# Fitting a helical minibinder to an Aha1-like domain

A tryptophan sits on a strand at the binding site of this target, near a phenylalanine and glycine-containing loops, with helices forming much of the remaining surface. The target is an Activator of Hsp90 ATPase homologue 1/2-like C-terminal domain-containing protein from Actinomycetes, and the binder is a 63-residue protein with three helices.

Target sequence: MIDVDHQISTVRRRLGTRMLETGEARVLTIGQTYDASVQDVWDALTNPERIPRWFLPVSGDLREGGHYRLEGNAGGTIGSCDAPTSFTASWEFGGQVSWIEVSLAAEPTGTRLELVHIAHVDDDTWERFGPGAVGVGWDMALSGLAEHLATGEAADPAEAERWTGSAEGRRFVELSSERWRQASVEFGTDEAAAHGAAERTTAFYTGAEEPEGQG

Starting binder sequence: FKGVDPADMISYLLRELESIVDNDGDENDFYYTLFYLRFVLIFFPLEDVDRIRELRRRWRAAR

Predicted structure:
């Protein structure tokens, strides 16, 4: 059982941009240090028997150049892979393509994981939801990984859905959204705009009615 | 969603959700489908977001 406040507070979140051949992309960086070895974290991220225990069932060829598919979710192609420290992949879902870069580094207190999500996001979508649109989901994923690494237990999607509707799950979403709001303001987003986006993201994930737009 | 291409997954899940709502379907199926739609880790097209919100409103109204 992960303490929500502690989990949210241990995650590092940062926004940026990157110029790709296809134009400017938005970059979200999320990271956490886990009390586990680099090898164990790497195995949890890349072993098709472990990924389902904290994230989603996965199929395909989980190696450089291989194609993967997460059940009910994204698929793509594994790009570079430098075991046991880093890999890249395309993230393809709903006719959209984005990219992830995952890296691990040993630290005195454990293993630092960093995930970079790179996506082209139109201005209207960004204004409506901000970084929390995907950031809340990555916070959930990192939380699931933390629990798996600590306990060895497997997650259940039905329990995960019930949890997101619970008071504890709603608090998680609210705290995650607020931290992405803070990252957005630190990156230069107007405070009122960032606040409105965070409220709309929270409403989307928790099922509350979306508030009126705010400038 | 076995055999569904990731490129088609949003439209597939939305059609599933709509069918469940239209037919007063099983509650577990509704929440499972909704979970997969919300846990997508992409910037969702705004029209699809609005459709999800509408279907949730219709579901609640029928309960």
């Amino acid at each position: 059982m992960i303490d929500v406040d502690h989990q949210i507070s241990t995650v590092r979140r940062r926004l940026g941009t990157r110029m790709l051949e296809t134009g400017e992309a938005r970059v979200l960086t999320i990271g956490q240090t886990y009390d586990a070895s680099v090898q164990d974290v790497w195995d949890a991220l890349t072993n098709p028997e472990r990924i389902p225990r904290w994230f989603l069932p996965v199929s395909g060829d989980l190696r450089e150049g291989g194609h993967y598919r997460l059940e009910g979710n994204a698929g793509g192609t594994i790009g570079s892979c430098d075991a046991p420290t880093s890999f890249t992949a395309s993230w393809e879902f709903g006719g959209q393509v984005s990219w992830i870069e995952v890296s691990l580094a040993a630290e005195p207190t454990g293993t630092r994981l960093e995930l970079v999500h790179i996506a082209h996001v139109d201005d209207d979508t960004w204004e409506r939801f901000g970084p929390g649109a995907v950031g809340v989901g990555w916070d959930m994923a990192l939380s699931g990984l933390a629990e798996h690494l600590a306990t060895g237990e497997a997650a259940d999607p039905a329990e995960a859905e019930r949890w997101t509707g619970s008071a504890e799950g709603r608090r998680f979403v609210e705290l995650s959204s607020e931290r992405w709001r803070q990252a957005s303001v630190e990156f230069g987003t107007d405070e009122a705009a960032a606040h409105g986006a965070a409220e709309r993201t929270t409403a989307f994930y928790t099922g509350a009615e979306e508030p009126e737009g705010q400038g | 969603f076995k055999g569904v291409d990731p490129a088609d997954m949003i439209s597939y899940l939305l059609r599933e959700l709509e069918s469940i709502v239209d037919n007063d379907g099983d509650e577990n199926d509704f929440y499972y489908t909704l979970f997969y739609l919300r846990f997508v880790l992409i910037f969702f097209p705004l029209e699809d977001v609005d459709r999800i919100r509408e279907l949730r409103r219709r579901w609640r109204a029928a309960r």

All structures and binding effects described here are computed, not measured at the bench. Each design mutates the current lead, meaning the best binder so far, and is compared with it.

## Loop edges and the central helices

Phe44Thr in the binder is expected to leave affinity for the target about intact. This loop phenylalanine only grazes target Phe93 and Thr125, and threonine still brushes Thr125, so there is probably little to lose. The starting design remains the current lead.

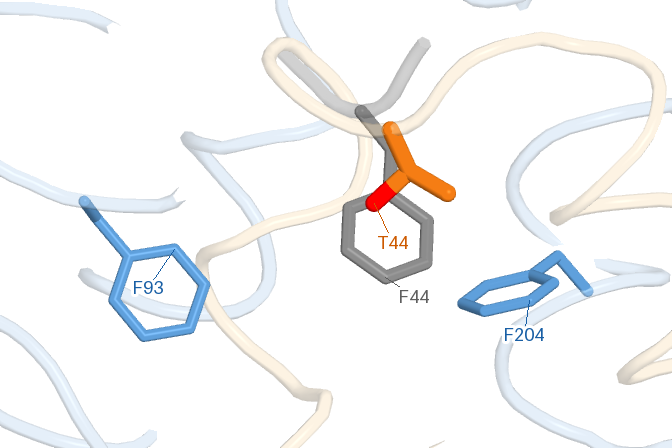
Phe44Thr, with the old side chain in gray, the new one in orange, and target Phe93 and Phe204 in blue. Only one of the repeated predictions is pictured each time, with dashes for its possible hydrogen bonds; only those that persist from model to model count as bonds in the text.

Swapping in Arg38Lys on helix 2 is predicted to give an equally good binder. Both side chains form a salt bridge with target Glu161, lie against Phe204 and donate a hydrogen bond to the Tyr205 backbone. Lysine also bonds to target Thr164, but contacts slip elsewhere, and the design is set aside.

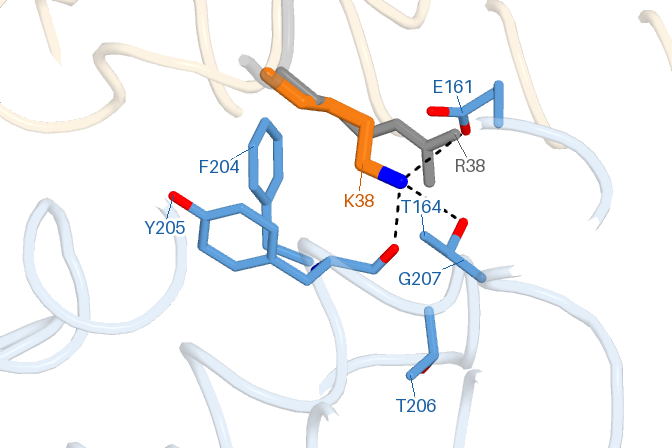
Arg38Lys among target Glu161, Thr164, Phe204 and Tyr205.

Computationally, the binder carrying Asp5Glu binds comparably to the current lead. Aspartate in the N-terminal loop scarcely reaches target Arg69, whereas the longer glutamate forms a salt bridge with it. Ion pairs must compete with water, which may explain the lack of gain. Asp5 stays.

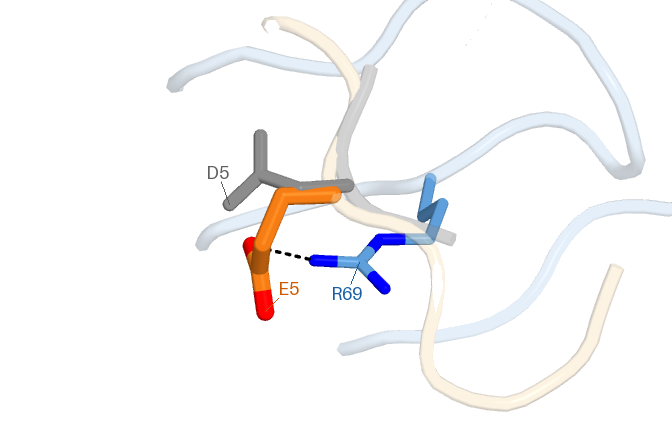
Asp5Glu beside target Arg69.

Against the current lead, Tyr31Gln/Val49Arg is predicted to be far weaker. Binder Tyr31 on helix 2 rests on target Glu161, and binder Val49 on helix 3 meets target Phe129 and Phe204. The variant cannot be placed reliably, so its contacts are unknown. A long, charged arginine may fit poorly where valine sat, but either mutation could be responsible.

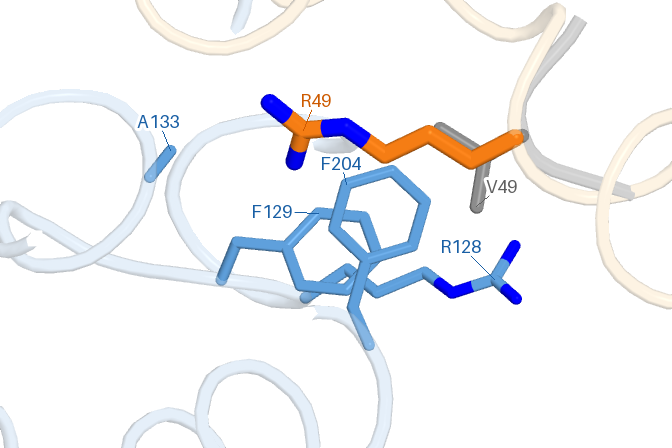
Val49Arg laid onto the earlier design's pose, with target Arg128, Phe129, Ala133 and Phe204.

## The face of helix 2

Arg38Lys/Phe39Trp is expected to leave affinity essentially unchanged. Lysine preserves the salt bridge to target Glu161. Tryptophan keeps the phenylalanine's contacts with target Phe55 and Gly137 and reaches Ala141, while giving up Leu56 and a backbone hydrogen bond to Asn73. The site seems to accept either aromatic residue, and the current lead stands.

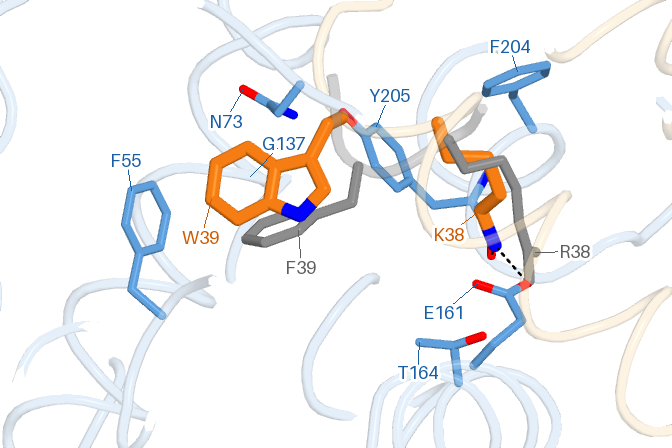
Phe39Trp and Arg38Lys with target Phe55, Asn73, Gly137, Glu161 and Tyr205.

Introducing Arg38Lys/Val40Glu is predicted to make a stronger binder. Valine touches only target Phe93, while glutamate keeps that contact and hydrogen bonds to Asn73 and Trp91, whose amide and indole groups are good donors for a carboxylate. Lysine again engages target Glu161, Thr164 and Tyr205. Because Arg38Lys alone is neutral, the gain probably comes from Val40Glu, at least in this pairing. Both mutations enter the current lead.

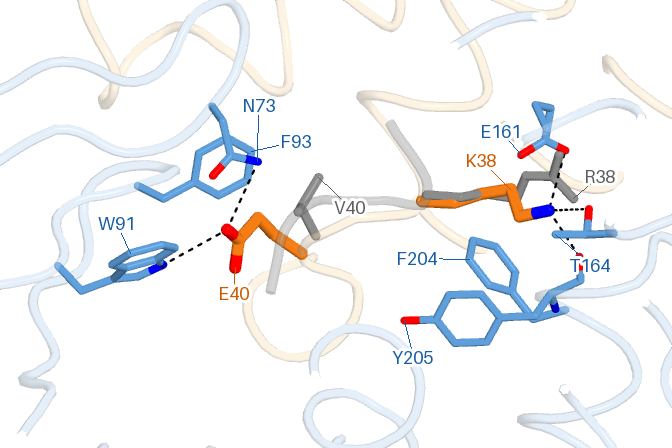
Arg38Lys and Val40Glu with target Asn73, Trp91, Phe93, Glu161 and Tyr205.

In the calculations, the binder carrying Tyr36Asn binds far more favorably than the current lead. Tyrosine lies across target Leu56, Gly72 and Pro157. The smaller asparagine instead hydrogen bonds to the target's Gly72 backbone and to Asn73, suggesting that this turn suits a short amide better than a bulky ring.

The neighbors adjust too. Binder Tyr32 bonds to target Glu71, binder Phe39 reaches target Trp91, and binder Leu13 meets target Phe93, although binder Glu40 loses its bond to target Asn73. This design becomes the current lead.

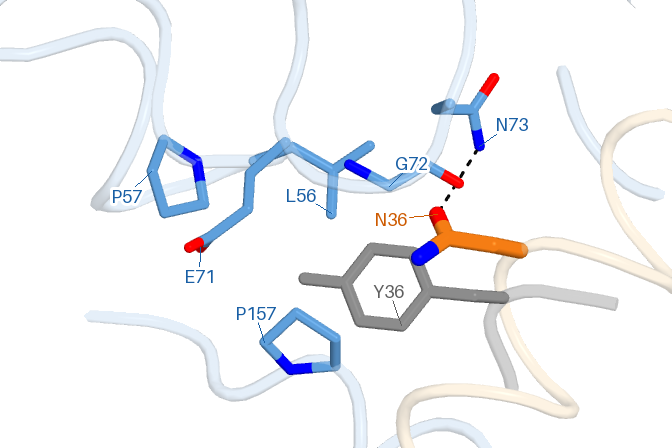
Tyr36Asn with target Leu56, Glu71, Gly72, Asn73 and Pro157.

## Around the target's phenylalanines

Relative to the current lead, Met9Gln/Lys38Tyr is computed to be much weaker. On helix 1, glutamine stays against target Phe93 but trades methionine's packing at Gly72 and Asn73 for hydrogen bonds to the Asn73 and Gly94 backbones. Tyrosine still touches target Phe204 and Tyr205, yet lacks lysine's salt bridge to Glu161 and bond to Thr164. The missing charge is a plausible cause, though the two effects cannot be separated. Neither mutation is kept.

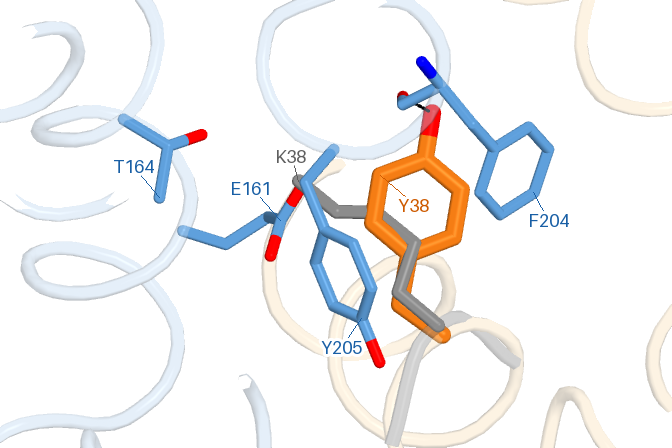
Lys38Tyr with target Glu161, Thr164, Phe204 and Tyr205.

Val49Asp/Arg53Tyr on helix 3 is expected to lower affinity sharply. No dependable bound structure emerges. In the current lead, binder Val49 sits against target Phe129 and Phe204, while binder Arg53 touches target Phe204 and pairs with Glu210. Designs with either charge at position 49 thus fare badly, which suggests a need for a nonpolar residue, although each carries a second mutation.

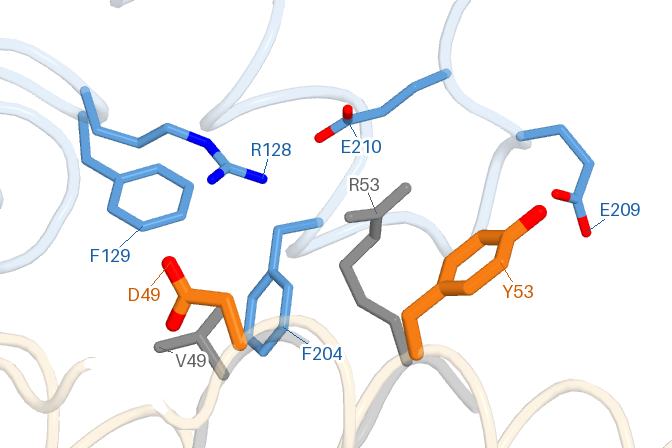
Arg53Tyr and Val49Asp laid onto the earlier design's pose, with target Arg128, Phe129, Phe204 and Glu210.

Swapping in Leu13Thr is predicted to leave a much weaker binder. Leucine reaches from helix 1 to target Phe93, whereas the shorter, more polar threonine makes no lasting contact with the target. Helix 2 contacts also change, with binder Glu27 losing its salt bridge to target Arg162. Leu13 may therefore support the binder's helices as well as cover the ring, and it is retained.

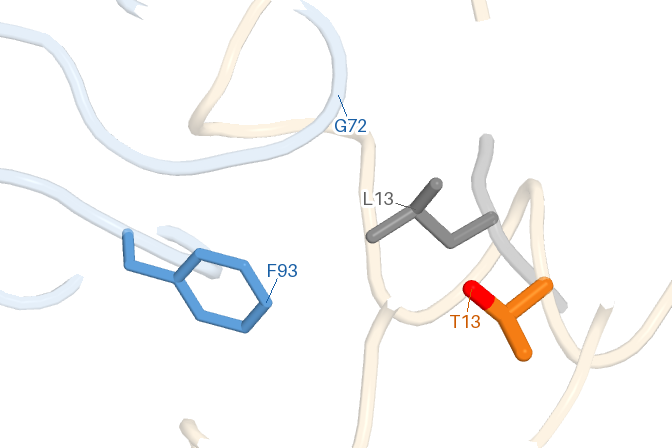
Leu13Thr near target Gly72 and Phe93.

## The loop after helix 2 and the flanking helices

Computationally, the binder carrying Pro6Trp/Ile42Glu binds far less favorably than the current lead. On helix 1, tryptophan keeps proline's contact with target Arg69 and backbone bond to Gly94, exchanging Gly75 for Glu92. Binder Ile42, initially against target Phe93, now lies among Val121, Thr125, Ala133 and Val134, and glutamate retains only Val134. A charge on this largely nonpolar patch is probably costly, but the tryptophan may contribute. Both mutations are dropped.

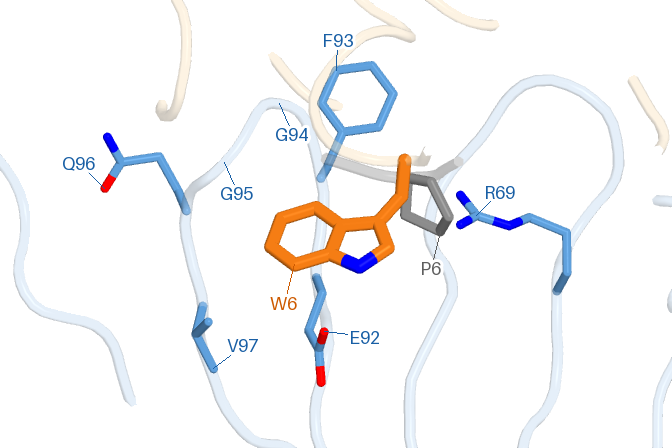
Pro6Trp with target Arg69, Glu92, Phe93, Gly94 and Gly95.

Compared with the current lead, Glu27Trp/Leu41Ala is modelled as far weaker. Tryptophan on helix 2 replaces a salt bridge to target Arg162 with glancing contacts at Ala158 and Arg162. Binder Leu41, which starts out near target Trp91, by now covers Phe129, Ala133, Phe204 and Tyr205, and alanine reaches only Phe204. Lost charge pairing and lost hydrophobic packing could each explain the result, so both original residues stay.

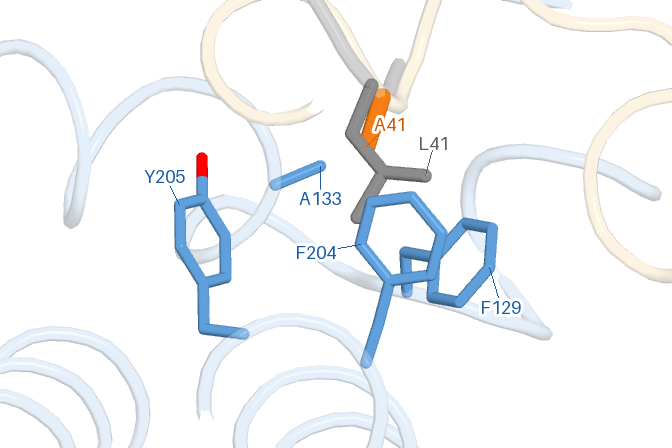
Leu41Ala with target Phe129, Ala133, Phe204 and Tyr205.

Ile10Leu/Ile42Ala in the binder is expected to raise affinity. Leucine on helix 1 holds target Phe93 but releases Gly94. Alanine in the loop keeps target Val121 and Ala133 while leaving Thr125 and Val134. Next door, binder Phe43 gains target Ser98 and loses a backbone bond to Gln96. These contacts do not readily explain the gain, though a small nonpolar residue may let the loop settle more easily. Neither mutation can be credited alone, and both join the current lead.

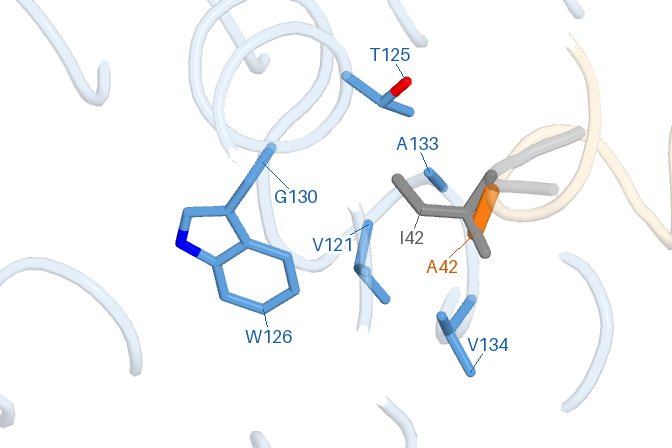
Ile42Ala with target Val121, Thr125, Ala133 and Val134.

## Charged contacts along helices 2 and 3

Introducing Lys38Leu/Leu46His is predicted to give a far weaker binder. Leucine at position 38 stays against target Phe204 and Tyr205 but has no charged tip for Glu161, Thr164 or the Tyr205 backbone. On helix 3, histidine keeps the old leucine's contacts with target Asp124 and Arg128 but loses Thr125 and Phe129. Either loss could matter, and the design is set aside.

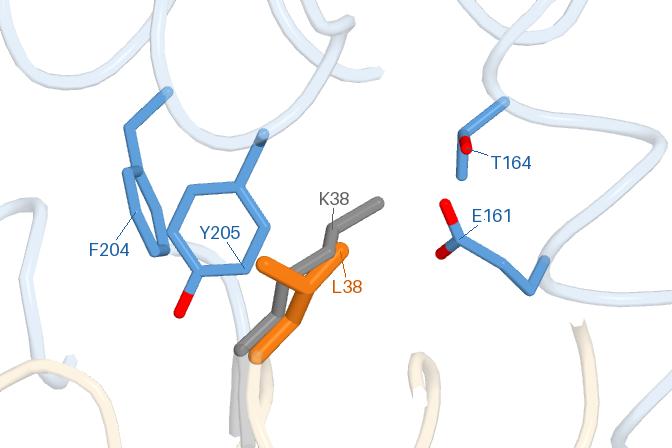
Lys38Leu with target Glu161, Thr164, Phe204 and Tyr205.

By computation, the binder carrying Leu34Lys compares very unfavorably with the current lead. Leucine on helix 2 rests against target Glu161, and lysine keeps that contact and adds a salt bridge, so the local contacts do not account for the drop. Farther away, binder Tyr32 loses target Leu56 and its bond to Glu71. A positive charge one turn from binder Lys38 may unsettle the helix's fit. Leu34 stays.

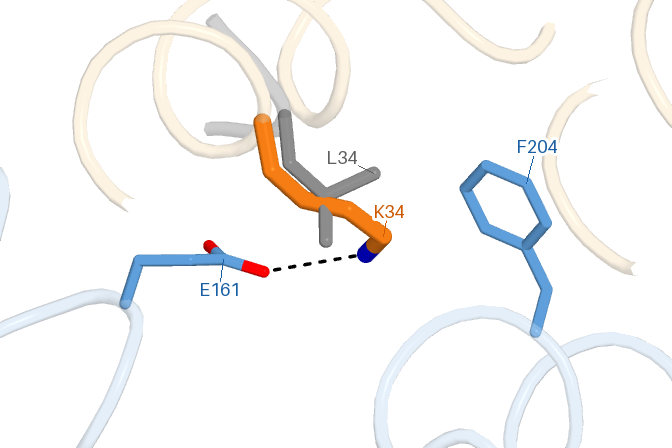
Leu34Lys beside target Glu161 and Phe204.

Against the current lead, Asn36Thr/Lys38Arg is predicted to be weaker. Threonine still bonds to the target's Gly72 backbone, but bonds to Asn73 through its own backbone instead of its side chain. Arginine keeps the salt bridge to target Glu161 and gains Met140, while losing Thr164 and Phe204. Since arginine and lysine perform alike in the starting design, threonine is the likelier cause, though the background has changed. Neither is adopted.

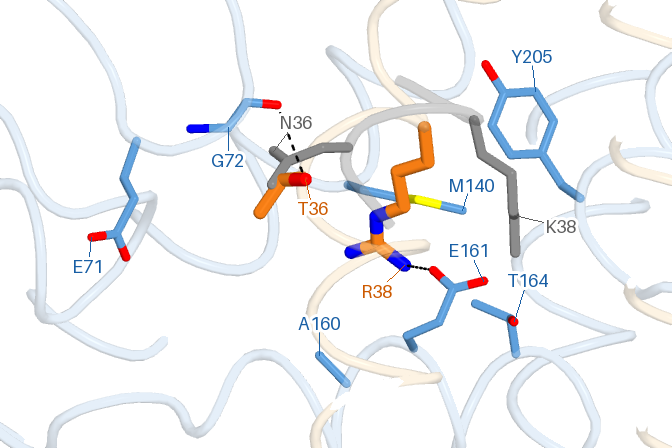
Lys38Arg and Asn36Thr with target Gly72, Met140, Glu161, Thr164 and Tyr205.

Arg53Glu on helix 3 is expected to leave affinity about where it is. Glutamate still touches target Phe204 and removes the like-charge encounter with Arg128. However, the salt bridge to target Glu210 disappears, as does that between binder Arg57 and target Glu209. The effects plausibly cancel, and the current lead keeps Arg53.

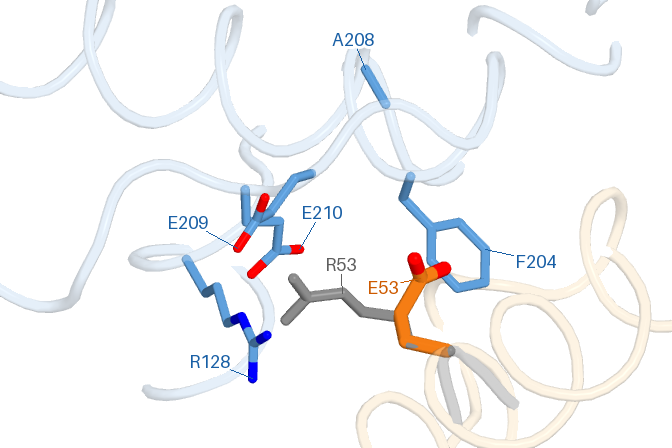
Arg53Glu with target Arg128, Phe204, Glu209 and Glu210.

## The whole interface

The best design overall carries Ile10Leu/Tyr36Asn/Arg38Lys/Val40Glu/Ile42Ala. It is predicted to bind far better than the starting design, and its interface is modelled with confidence.

Final binder sequence: FKGVDPADMLSYLLRELESIVDNDGDENDFYYTLFNLKFELAFFPLEDVDRIRELRRRWRAAR

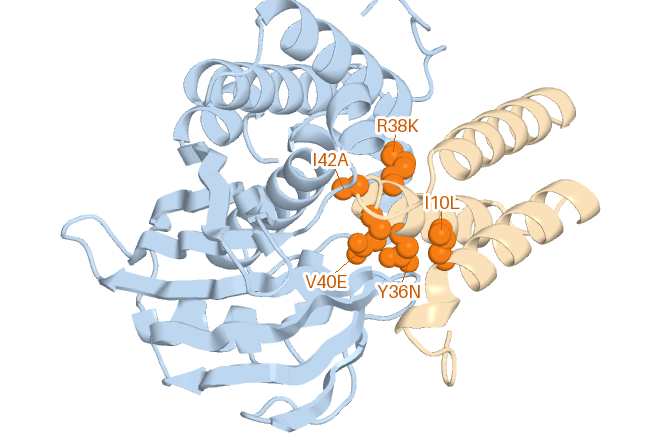
The final complex, with the target in pale blue, the binder in pale orange, and side chains that differ from the start as orange spheres.

The predictions favor well-placed polar groups on binder helix 2: asparagine at 36 for target Gly72 and Asn73, glutamate at 40 for target Trp91, and a positive residue at 38 for target Glu161. Around these they favor nonpolar packing. Binder Met9, Leu10 and Leu13 cover target Phe93, an aromatic residue at binder position 39 meets target Phe55, and binder Leu41, Leu46 and Val49 share the patch around target Phe129 and Phe204. Alanine suits binder position 42, at least alongside Leu10.

The predictions argue most directly against threonine at binder position 13, lysine at 34 and tyrosine at 36. Paired mutations suggest, less certainly, avoiding charge at 42 or 49, a shortened side chain at 41, and an uncharged one at 38. Binder positions 5, 44 and 53 tolerate the mutations tried. An added salt bridge does not by itself improve predicted binding, and the favored designs keep the target's aromatic rings covered while supplying hydrogen-bond partners for its Gly72, Asn73 and Trp91.